# A nanobody against a Flavobacteriaceae histidine kinase

The starting design is a 115-residue nanobody that sits against helices of its target, a histidine kinase from Flavobacteriaceae. All structures and binding effects here are computed rather than measured.

Target sequence: MNTLQDYKGFNREKSIEELQYTMLNHIESLQIVKEELQFLQFLTQAQIFNPNTMDLFERLEHFKKELDKRIHKSGKLIIDANFHANQIANKIECDELACDNYFINAHNELEQYIHQFSNQTSKFKQDLFQYFKSVIKTA

Starting nanobody: QLQLVESGGGLVQAGGSMRLSCAASRNIGNNIMGWHRQAPGKQRELVAKILIATESYADSVKGRFTISRDNTKNTVYLQMNSLKVEDTAVYYCAAYDWGGNRLYWGQGTQVTVSS

Predicted starting complex, target first:
Amino acid sequence: MNTLQDYKGFNREKSIEELQYTMLNHIESLQIVKEELQFLQFLTQAQIFNPNTMDLFERLEHFKKELDKRIHKSGKLIIDANFHANQIANKIECDELACDNYFINAHNELEQYIHQFSNQTSKFKQDLFQYFKSVIKTA
Amino acid sequence: QLQLVESGGGLVQAGGSMRLSCAASRNIGNNIMGWHRQAPGKQRELVAKILIATESYADSVKGRFTISRDNTKNTVYLQMNSLKVEDTAVYYCAAYDWGGNRLYWGQGTQVTVSS
Repeated sequence: MNTLQDYKGFNREKSIEELQYTMLNHIESLQIVKEELQFLQFLTQAQIFNPNTMDLFERLEHFKKELDKRIHKSGKLIIDANFHANQIANKIECDELACDNYFINAHNELEQYIHQFSNQTSKFKQDLFQYFKSVIKTA
Repeated sequence: QLQLVESGGGLVQAGGSMRLSCAASRNIGNNIMGWHRQAPGKQRELVAKILIATESYADSVKGRFTISRDNTKNTVYLQMNSLKVEDTAVYYCAAYDWGGNRLYWGQGTQVTVSS
């Protein structure tokens, strides 16, 4: 039965199930970002650029290096997020009250790393998009 | 119980490099590992941390220090490059249970950077 209490939205700490749901969503989002970065990396290697662009080689090498660093960082975060998600799944099967303290701190810290990565990568992608618009051959 | 033993400290000139090692008494593959330091008259501060794979660093050492681990040797490393006099401190290895509730410390190793 759906009641008014189901919709009150009381201030409460996150449940183990909420932690699991959130971390699985982070993993999916990280994988999508990694795939996006891999596609951008492919584009930097394609023969689509105006060869007469000033500093083209130097600018592309900078972006290629940054793409490689961010792809590796996404891979590391996915490893850590998957490990944490597995620990949460074990806690759901573990009826120990003390389990919550260990995983709440790890969950919050990992979310901060993922958020920082996502913000920095969004800014990087915008810079790369603007550069591509300026150097890709057009009609 | 988990025992941590640091090594590799000593005297080094400013601008030089040094690598610290932390040997663990058992498997640390599921631990968050870290390096802290305490300079004379200051509080102990986190320098570097490594989760299973992700590294993080204090702003004061970013770009100069690198934390790494070799789980097959139960060892954590801190590679310190471009050392400054301000890096002079006792460096402590730390191991955290995942989630940070249980903390193990080594005895520390002295690093002295001279100008």

Numbering runs sequentially along each chain, not by an antibody scheme. In the binder's CDR2 loop, the backbones of Ile52, Ala53 and Thr54 hydrogen-bond to target Asp80, while binder Lys49 and Glu55 form salt bridges with target Glu109 and Lys76, respectively. From CDR3, Trp98 lies against target Phe83, His84 and Ala106. CDR1 reaches the same phenylalanine through Asn30.

Each step mutates the template, meaning the best design so far.

## Step 1: Asn101Asp

Would you expect Asn101Asp to help this binder engage the target?

Prediction: No, engagement seems unaffected.

Binder Asn101 rests against target Asn101 and Tyr102. The aspartate instead sits near the like charge of target Asp100, and binder Trp98 loses touch with target Ala106. These changes look unfavorable but carry no clear cost. The template stays.

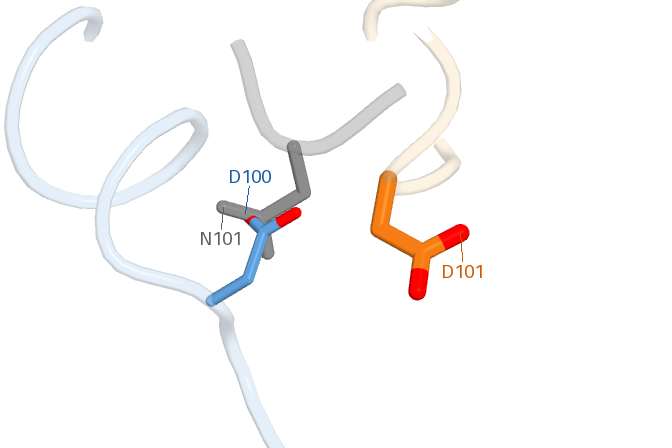
Asn101Asp near target Asp100, with the old binder laid onto the new pose, the old side chain gray, the new one orange and the target blue. These views use one predicted model apiece and draw its polar contacts as dashes; the text follows the consensus of the predictions, so the two can differ.

## Step 2: Ile52His

Does Ile52His raise, lower or preserve binding?

Prediction: It lowers modelled binding.

Ile52 touches target Phe83 and bonds through its backbone to target Asp80. The histidine variant cannot be placed reliably, so its contacts are unknown, though a polar ring may suit this spot poorly. Isoleucine stays.

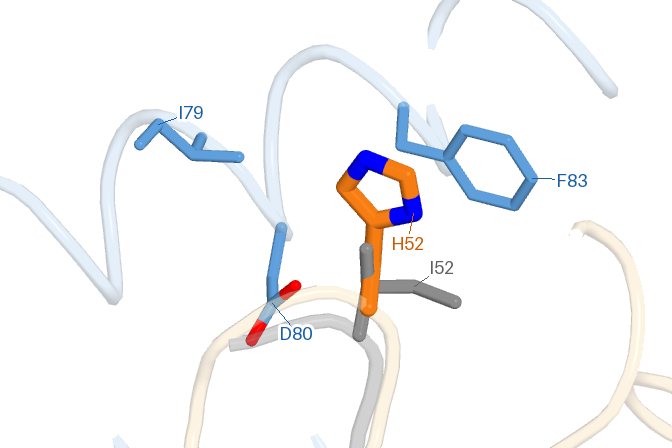
Ile52His with target Ile79, Asp80 and Phe83.

## Step 3: Leu51Trp and Thr54Glu

Do Leu51Trp and Thr54Glu leave the target bound more firmly than the template does?

Prediction: No, the expected hold is far weaker.

Leu51 fits against target Asp80 and Tyr113, while Thr54 touches target Leu77 and hydrogen-bonds to Asp80. No dependable arrangement emerges for the variant. Tryptophan's bulk or glutamate's charge near Asp80 could be responsible, but their effects cannot be separated. Both are dropped.

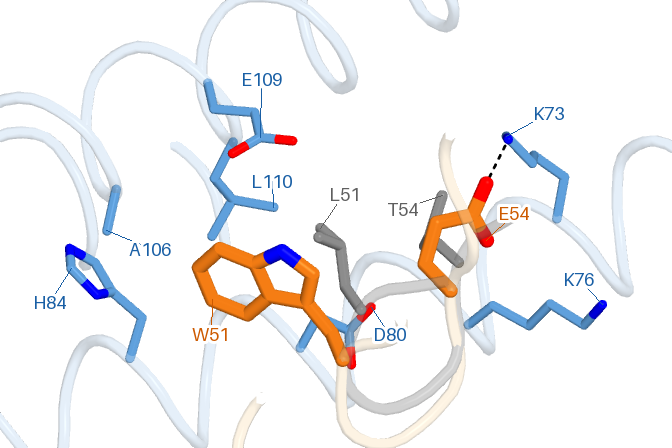
Leu51Trp and Thr54Glu amid target residues including Lys76, Asp80 and Glu109.

## Step 4: Ile52Val

Hypothetically, would Ile52Val make this binder worse or better at binding?

Prediction: Worse.

Valine is only one carbon smaller, yet its placement is uncertain. Since histidine also falls short, the contact with target Phe83 may need both isoleucine's reach and its hydrophobicity. The template is unchanged.

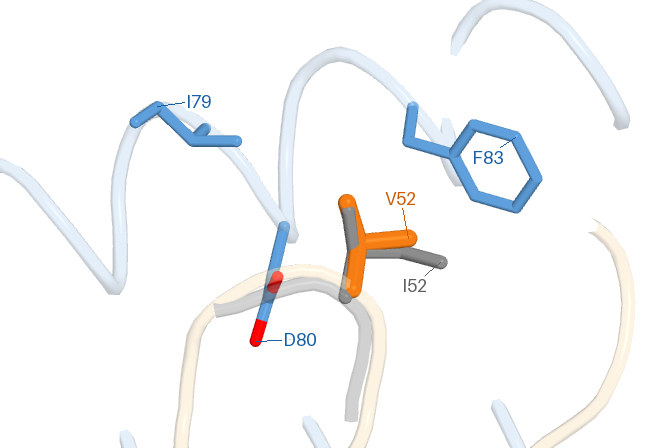
Ile52Val with target Ile79, Asp80 and Phe83.

## Step 5: Trp98Ile

Would the Trp98Ile variant be a stronger or a weaker candidate?

Prediction: Neither; it seems equivalent.

Tryptophan touches target Phe83, His84 and Ala106 and hydrogen-bonds to His84, whereas isoleucine makes no lasting contact. The contacts do not explain why this loss is tolerated. Tryptophan is retained.

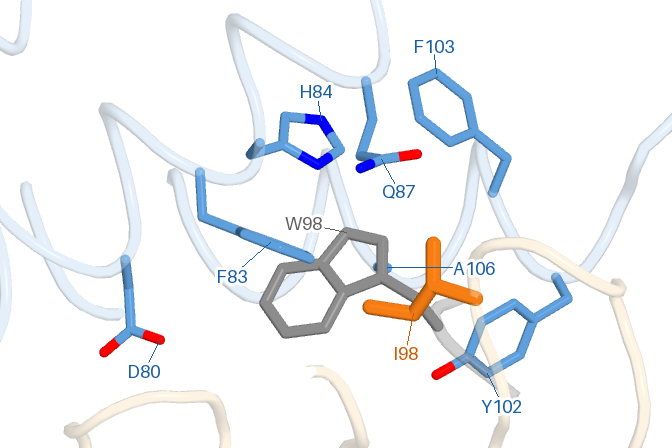
Trp98Ile with target residues including Phe83, His84 and Ala106.

## Step 6: Ser56Asp

Does Ser56Asp reduce the binder's affinity for the target?

Prediction: No, it greatly raises the predicted affinity.

Both serine and aspartate lie against target Tyr113 and hydrogen-bond to it. A charged carboxylate may accept the tyrosine's hydroxyl bond more strongly, although such similar contacts hardly explain so large a gain. Elsewhere, binder Ile52 gains contact with target Ile79, and binder Trp98 loses target Ala106. Ser56Asp enters the template.

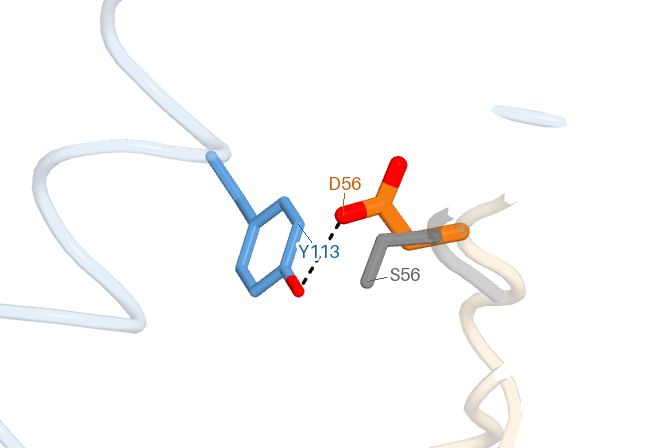
Ser56Asp beside target Tyr113.

## Step 7: Leu103Glu

Would you expect Leu103Glu to help the binder engage its target?

Prediction: Yes, it should help.

Neither side chain at this CDR3 position keeps contact with the target, so the effect is probably indirect, perhaps through overall charge or loop shape. Over in CDR2, Glu55 gains a backbone hydrogen bond to target Lys73. Leu103Glu is carried forward with Ser56Asp.

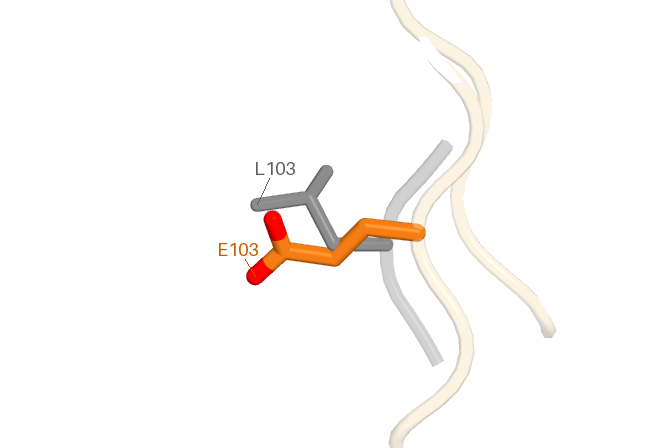
Leu103Glu, with no target residue close enough to be drawn.

## Step 8: Leu51Phe

Is binding raised, lowered or preserved by Leu51Phe?

Prediction: Computed binding is lowered.

Phenylalanine keeps leucine's contact with target Tyr113 but trades target Asp80 for Glu109. Binder Thr54 loses a hydrogen bond to the backbone of target Leu77, and binder Glu55 loses its bond to target Lys73. The larger ring may nudge CDR2 out of position. Leucine stays.

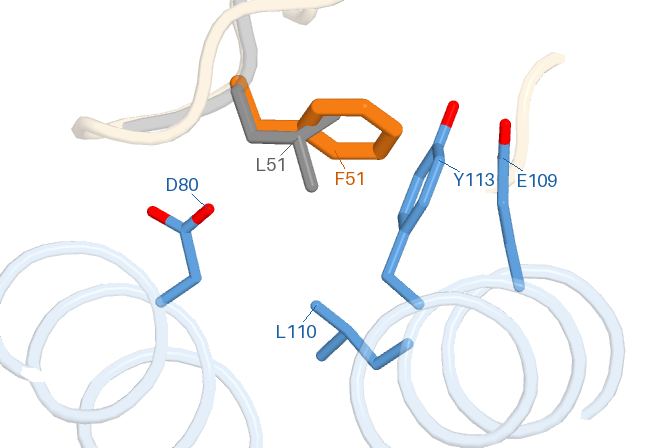
Leu51Phe with target Asp80, Glu109, Leu110 and Tyr113.

## Step 9: Leu51Ile

Does Leu51Ile give a firmer hold on the target than the template has?

Prediction: No, the modelled hold is less firm.

Like leucine, isoleucine touches target Asp80 and Tyr113, but binder Thr54 again loses its bond to the backbone of target Leu77. Together with the phenylalanine result, this suggests that leucine's particular shape helps seat the loop. The template stands.

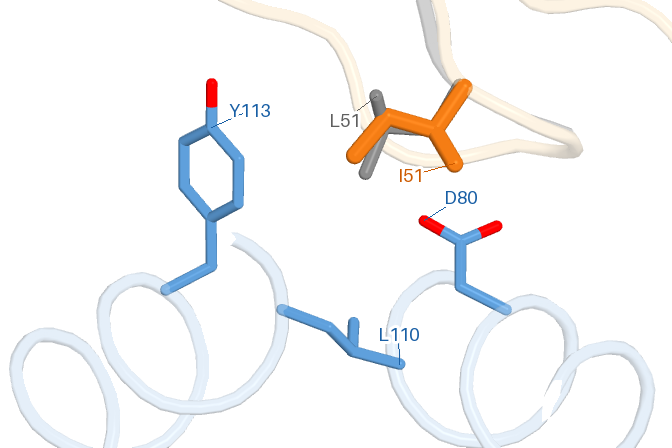
Leu51Ile with target Asp80, Leu110 and Tyr113.

## Step 10: Trp98Tyr

Would Trp98Tyr make the nanobody worse or better at binding?

Prediction: Neither better nor worse.

Tyrosine, also an aromatic with a polar group, preserves the contacts with target Phe83 and His84, including the hydrogen bond. It reaches target Gln87 too, without evident benefit. The template keeps tryptophan.

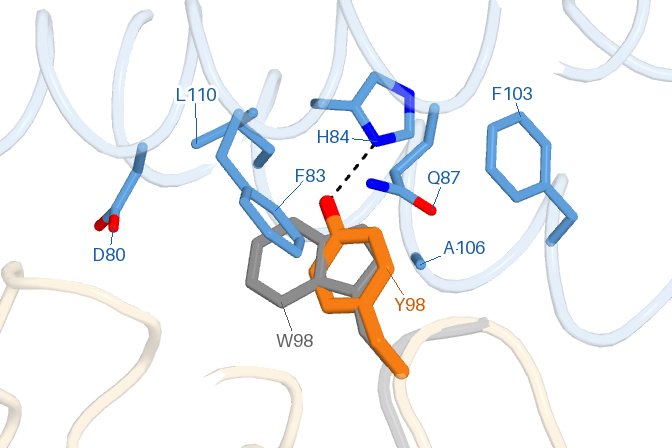
Trp98Tyr with target residues including Phe83, His84 and Gln87.

## Step 11: Tyr96Arg and Asn101Asp

Would a variant with Tyr96Arg and Asn101Asp be a stronger or a weaker candidate?

Prediction: Stronger, it seems.

In CDR3, Tyr96 has no stable contact with the target, whereas the long, positive arginine forms a salt bridge with target Glu109. Binder residue 101 exchanges contact with target Tyr102 for a hydrogen bond to target Asn105. Asn101Asp alone is neutral in step 1, which points toward the arginine, though that test uses an earlier template. Both mutations are kept.

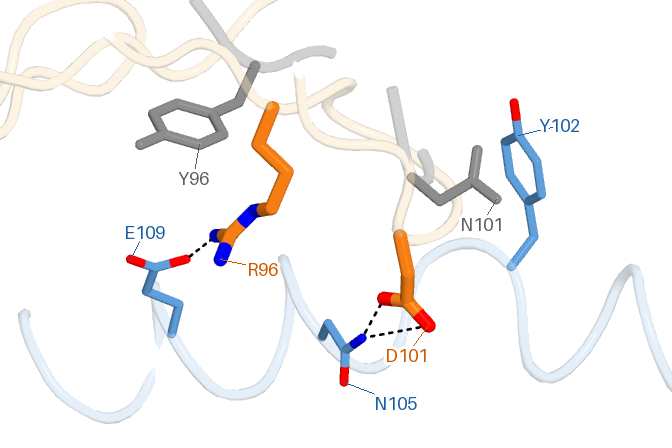
Tyr96Arg and Asn101Asp with target Tyr102, Asn105 and Glu109.

## Step 12: Trp98Ser and Gly100His

Do Trp98Ser and Gly100His reduce affinity?

Prediction: Yes, predicted affinity falls sharply.

In this template, Trp98 nestles among target Phe83, His84, Phe103, Ala106 and Leu110, still bonding to His84. Serine touches only target Tyr102. Binder Gly100 has a backbone-to-backbone hydrogen bond with that tyrosine, which histidine merely grazes. Lost hydrophobic contact and lost glycine flexibility could both contribute. Neither mutation is kept.

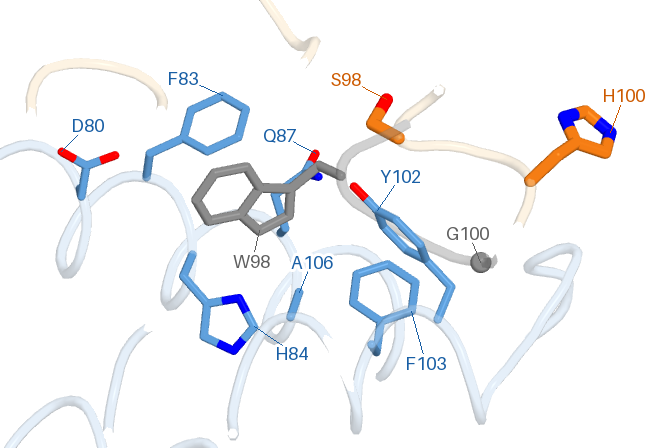
Trp98Ser and Gly100His with target residues including Phe83, His84 and Tyr102.

## Step 13: Trp98Thr

Would you expect Trp98Thr to help engagement?

Prediction: No, it should hinder it.

The small threonine only brushes target Phe83, Tyr102 and Ala106, and the bond to target His84 disappears. Isoleucine's tolerance in step 5 may reflect its greater hydrophobicity, or that tryptophan is less enclosed in that earlier template. Tryptophan stays.

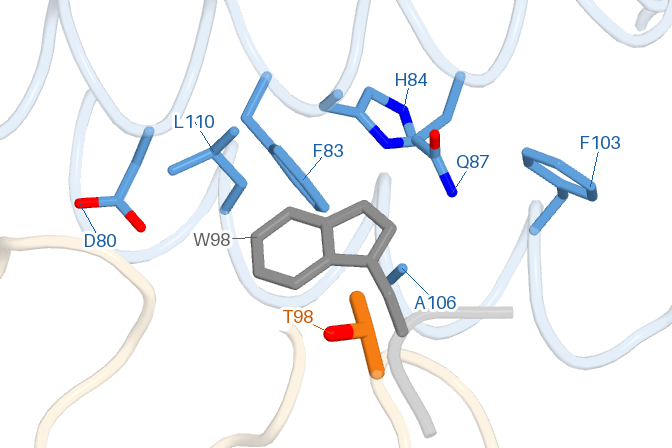
Trp98Thr with target residues including Phe83, His84 and Ala106.

## Step 14: Ala53Ser

Does Ala53Ser raise, lower or preserve binding?

Prediction: It preserves modelled binding.

Serine keeps alanine's contacts with target Lys76 and Ile79 and its backbone bond to target Asp80. The added hydroxyl gains no hydrogen bond to the target, and binder Ile52 loses its backbone bond to Asp80 at no clear cost. Alanine is retained.

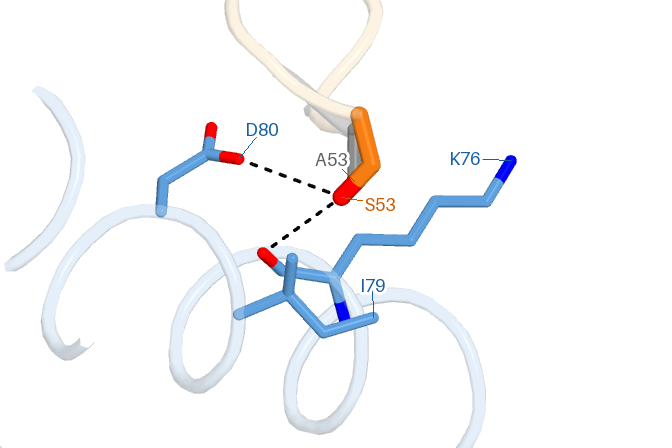
Ala53Ser with target Lys76, Ile79 and Asp80.

## Step 15: Asp101Asn

Does Asp101Asn leave the target more firmly bound?

Prediction: No, it is expected to be bound about as firmly.

The restored asparagine touches target Asn105 without aspartate's hydrogen bond, and binder Lys49 now leans against target Tyr113. Because Arg96 remains, this reversal suggests that Tyr96Arg supplies the gain in step 11. The template keeps Asp101.

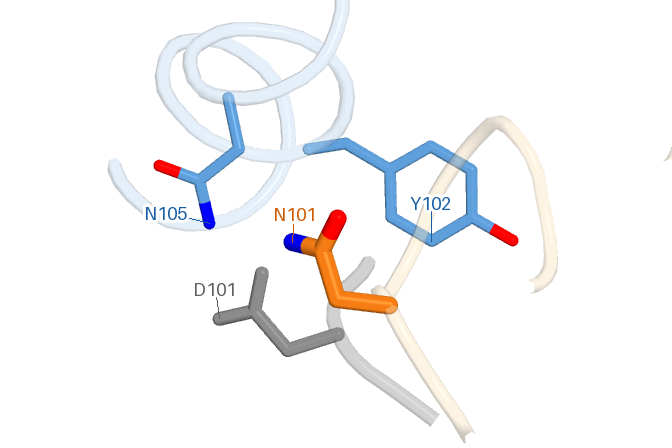
Asp101Asn with target Tyr102 and Asn105.

## The resulting design

The best design comes from step 11 and carries Ser56Asp, Tyr96Arg, Asn101Asp and Leu103Glu. It is predicted to bind far better than the start, with a confidently modelled interface.

Final sequence: QLQLVESGGGLVQAGGSMRLSCAASRNIGNNIMGWHRQAPGKQRELVAKILIATEDYADSVKGRFTISRDNTKNTVYLQMNSLKVEDTAVYYCAARDWGGDREYWGQGTQVTVSS

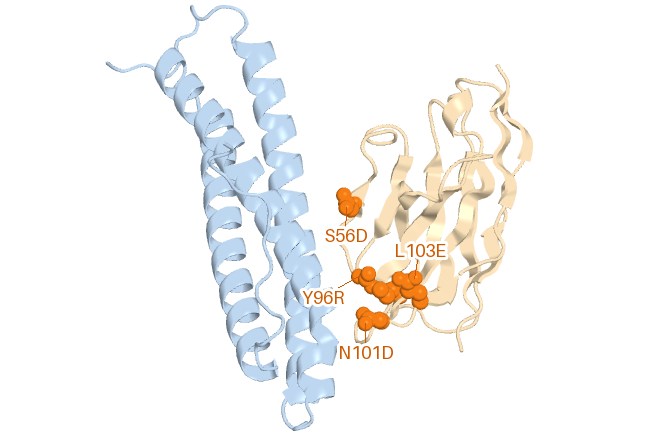
The whole final complex, with the target pale blue, the binder pale orange and side chains that differ from the start as orange spheres.

## What this target wants from a binder

The predictions favor a CDR2 fitted closely around target Asp80, with hydrogen bonds from the backbone of binder residues 52 to 54 and the side chain of Thr54. Leucine suits binder position 51 and isoleucine suits 52, while 53 accepts alanine or serine.

They also favor well-placed charges on the binder: aspartate at 56 for target Tyr113, arginine at 96 joining Lys49 at target Glu109, and Glu55 opposite target Lys76. Glutamate at binder position 103 seems to help indirectly, and 101 takes aspartate or asparagine. At binder position 98, tryptophan covers the patch around target Phe83 and His84, although tyrosine and isoleucine do about as well in earlier templates.

The predictions argue against reshaping binder Leu51 or Ile52, even conservatively, and against threonine at an enclosed position 98. They most strongly disfavor the pairs Leu51Trp with Thr54Glu and Trp98Ser with Gly100His.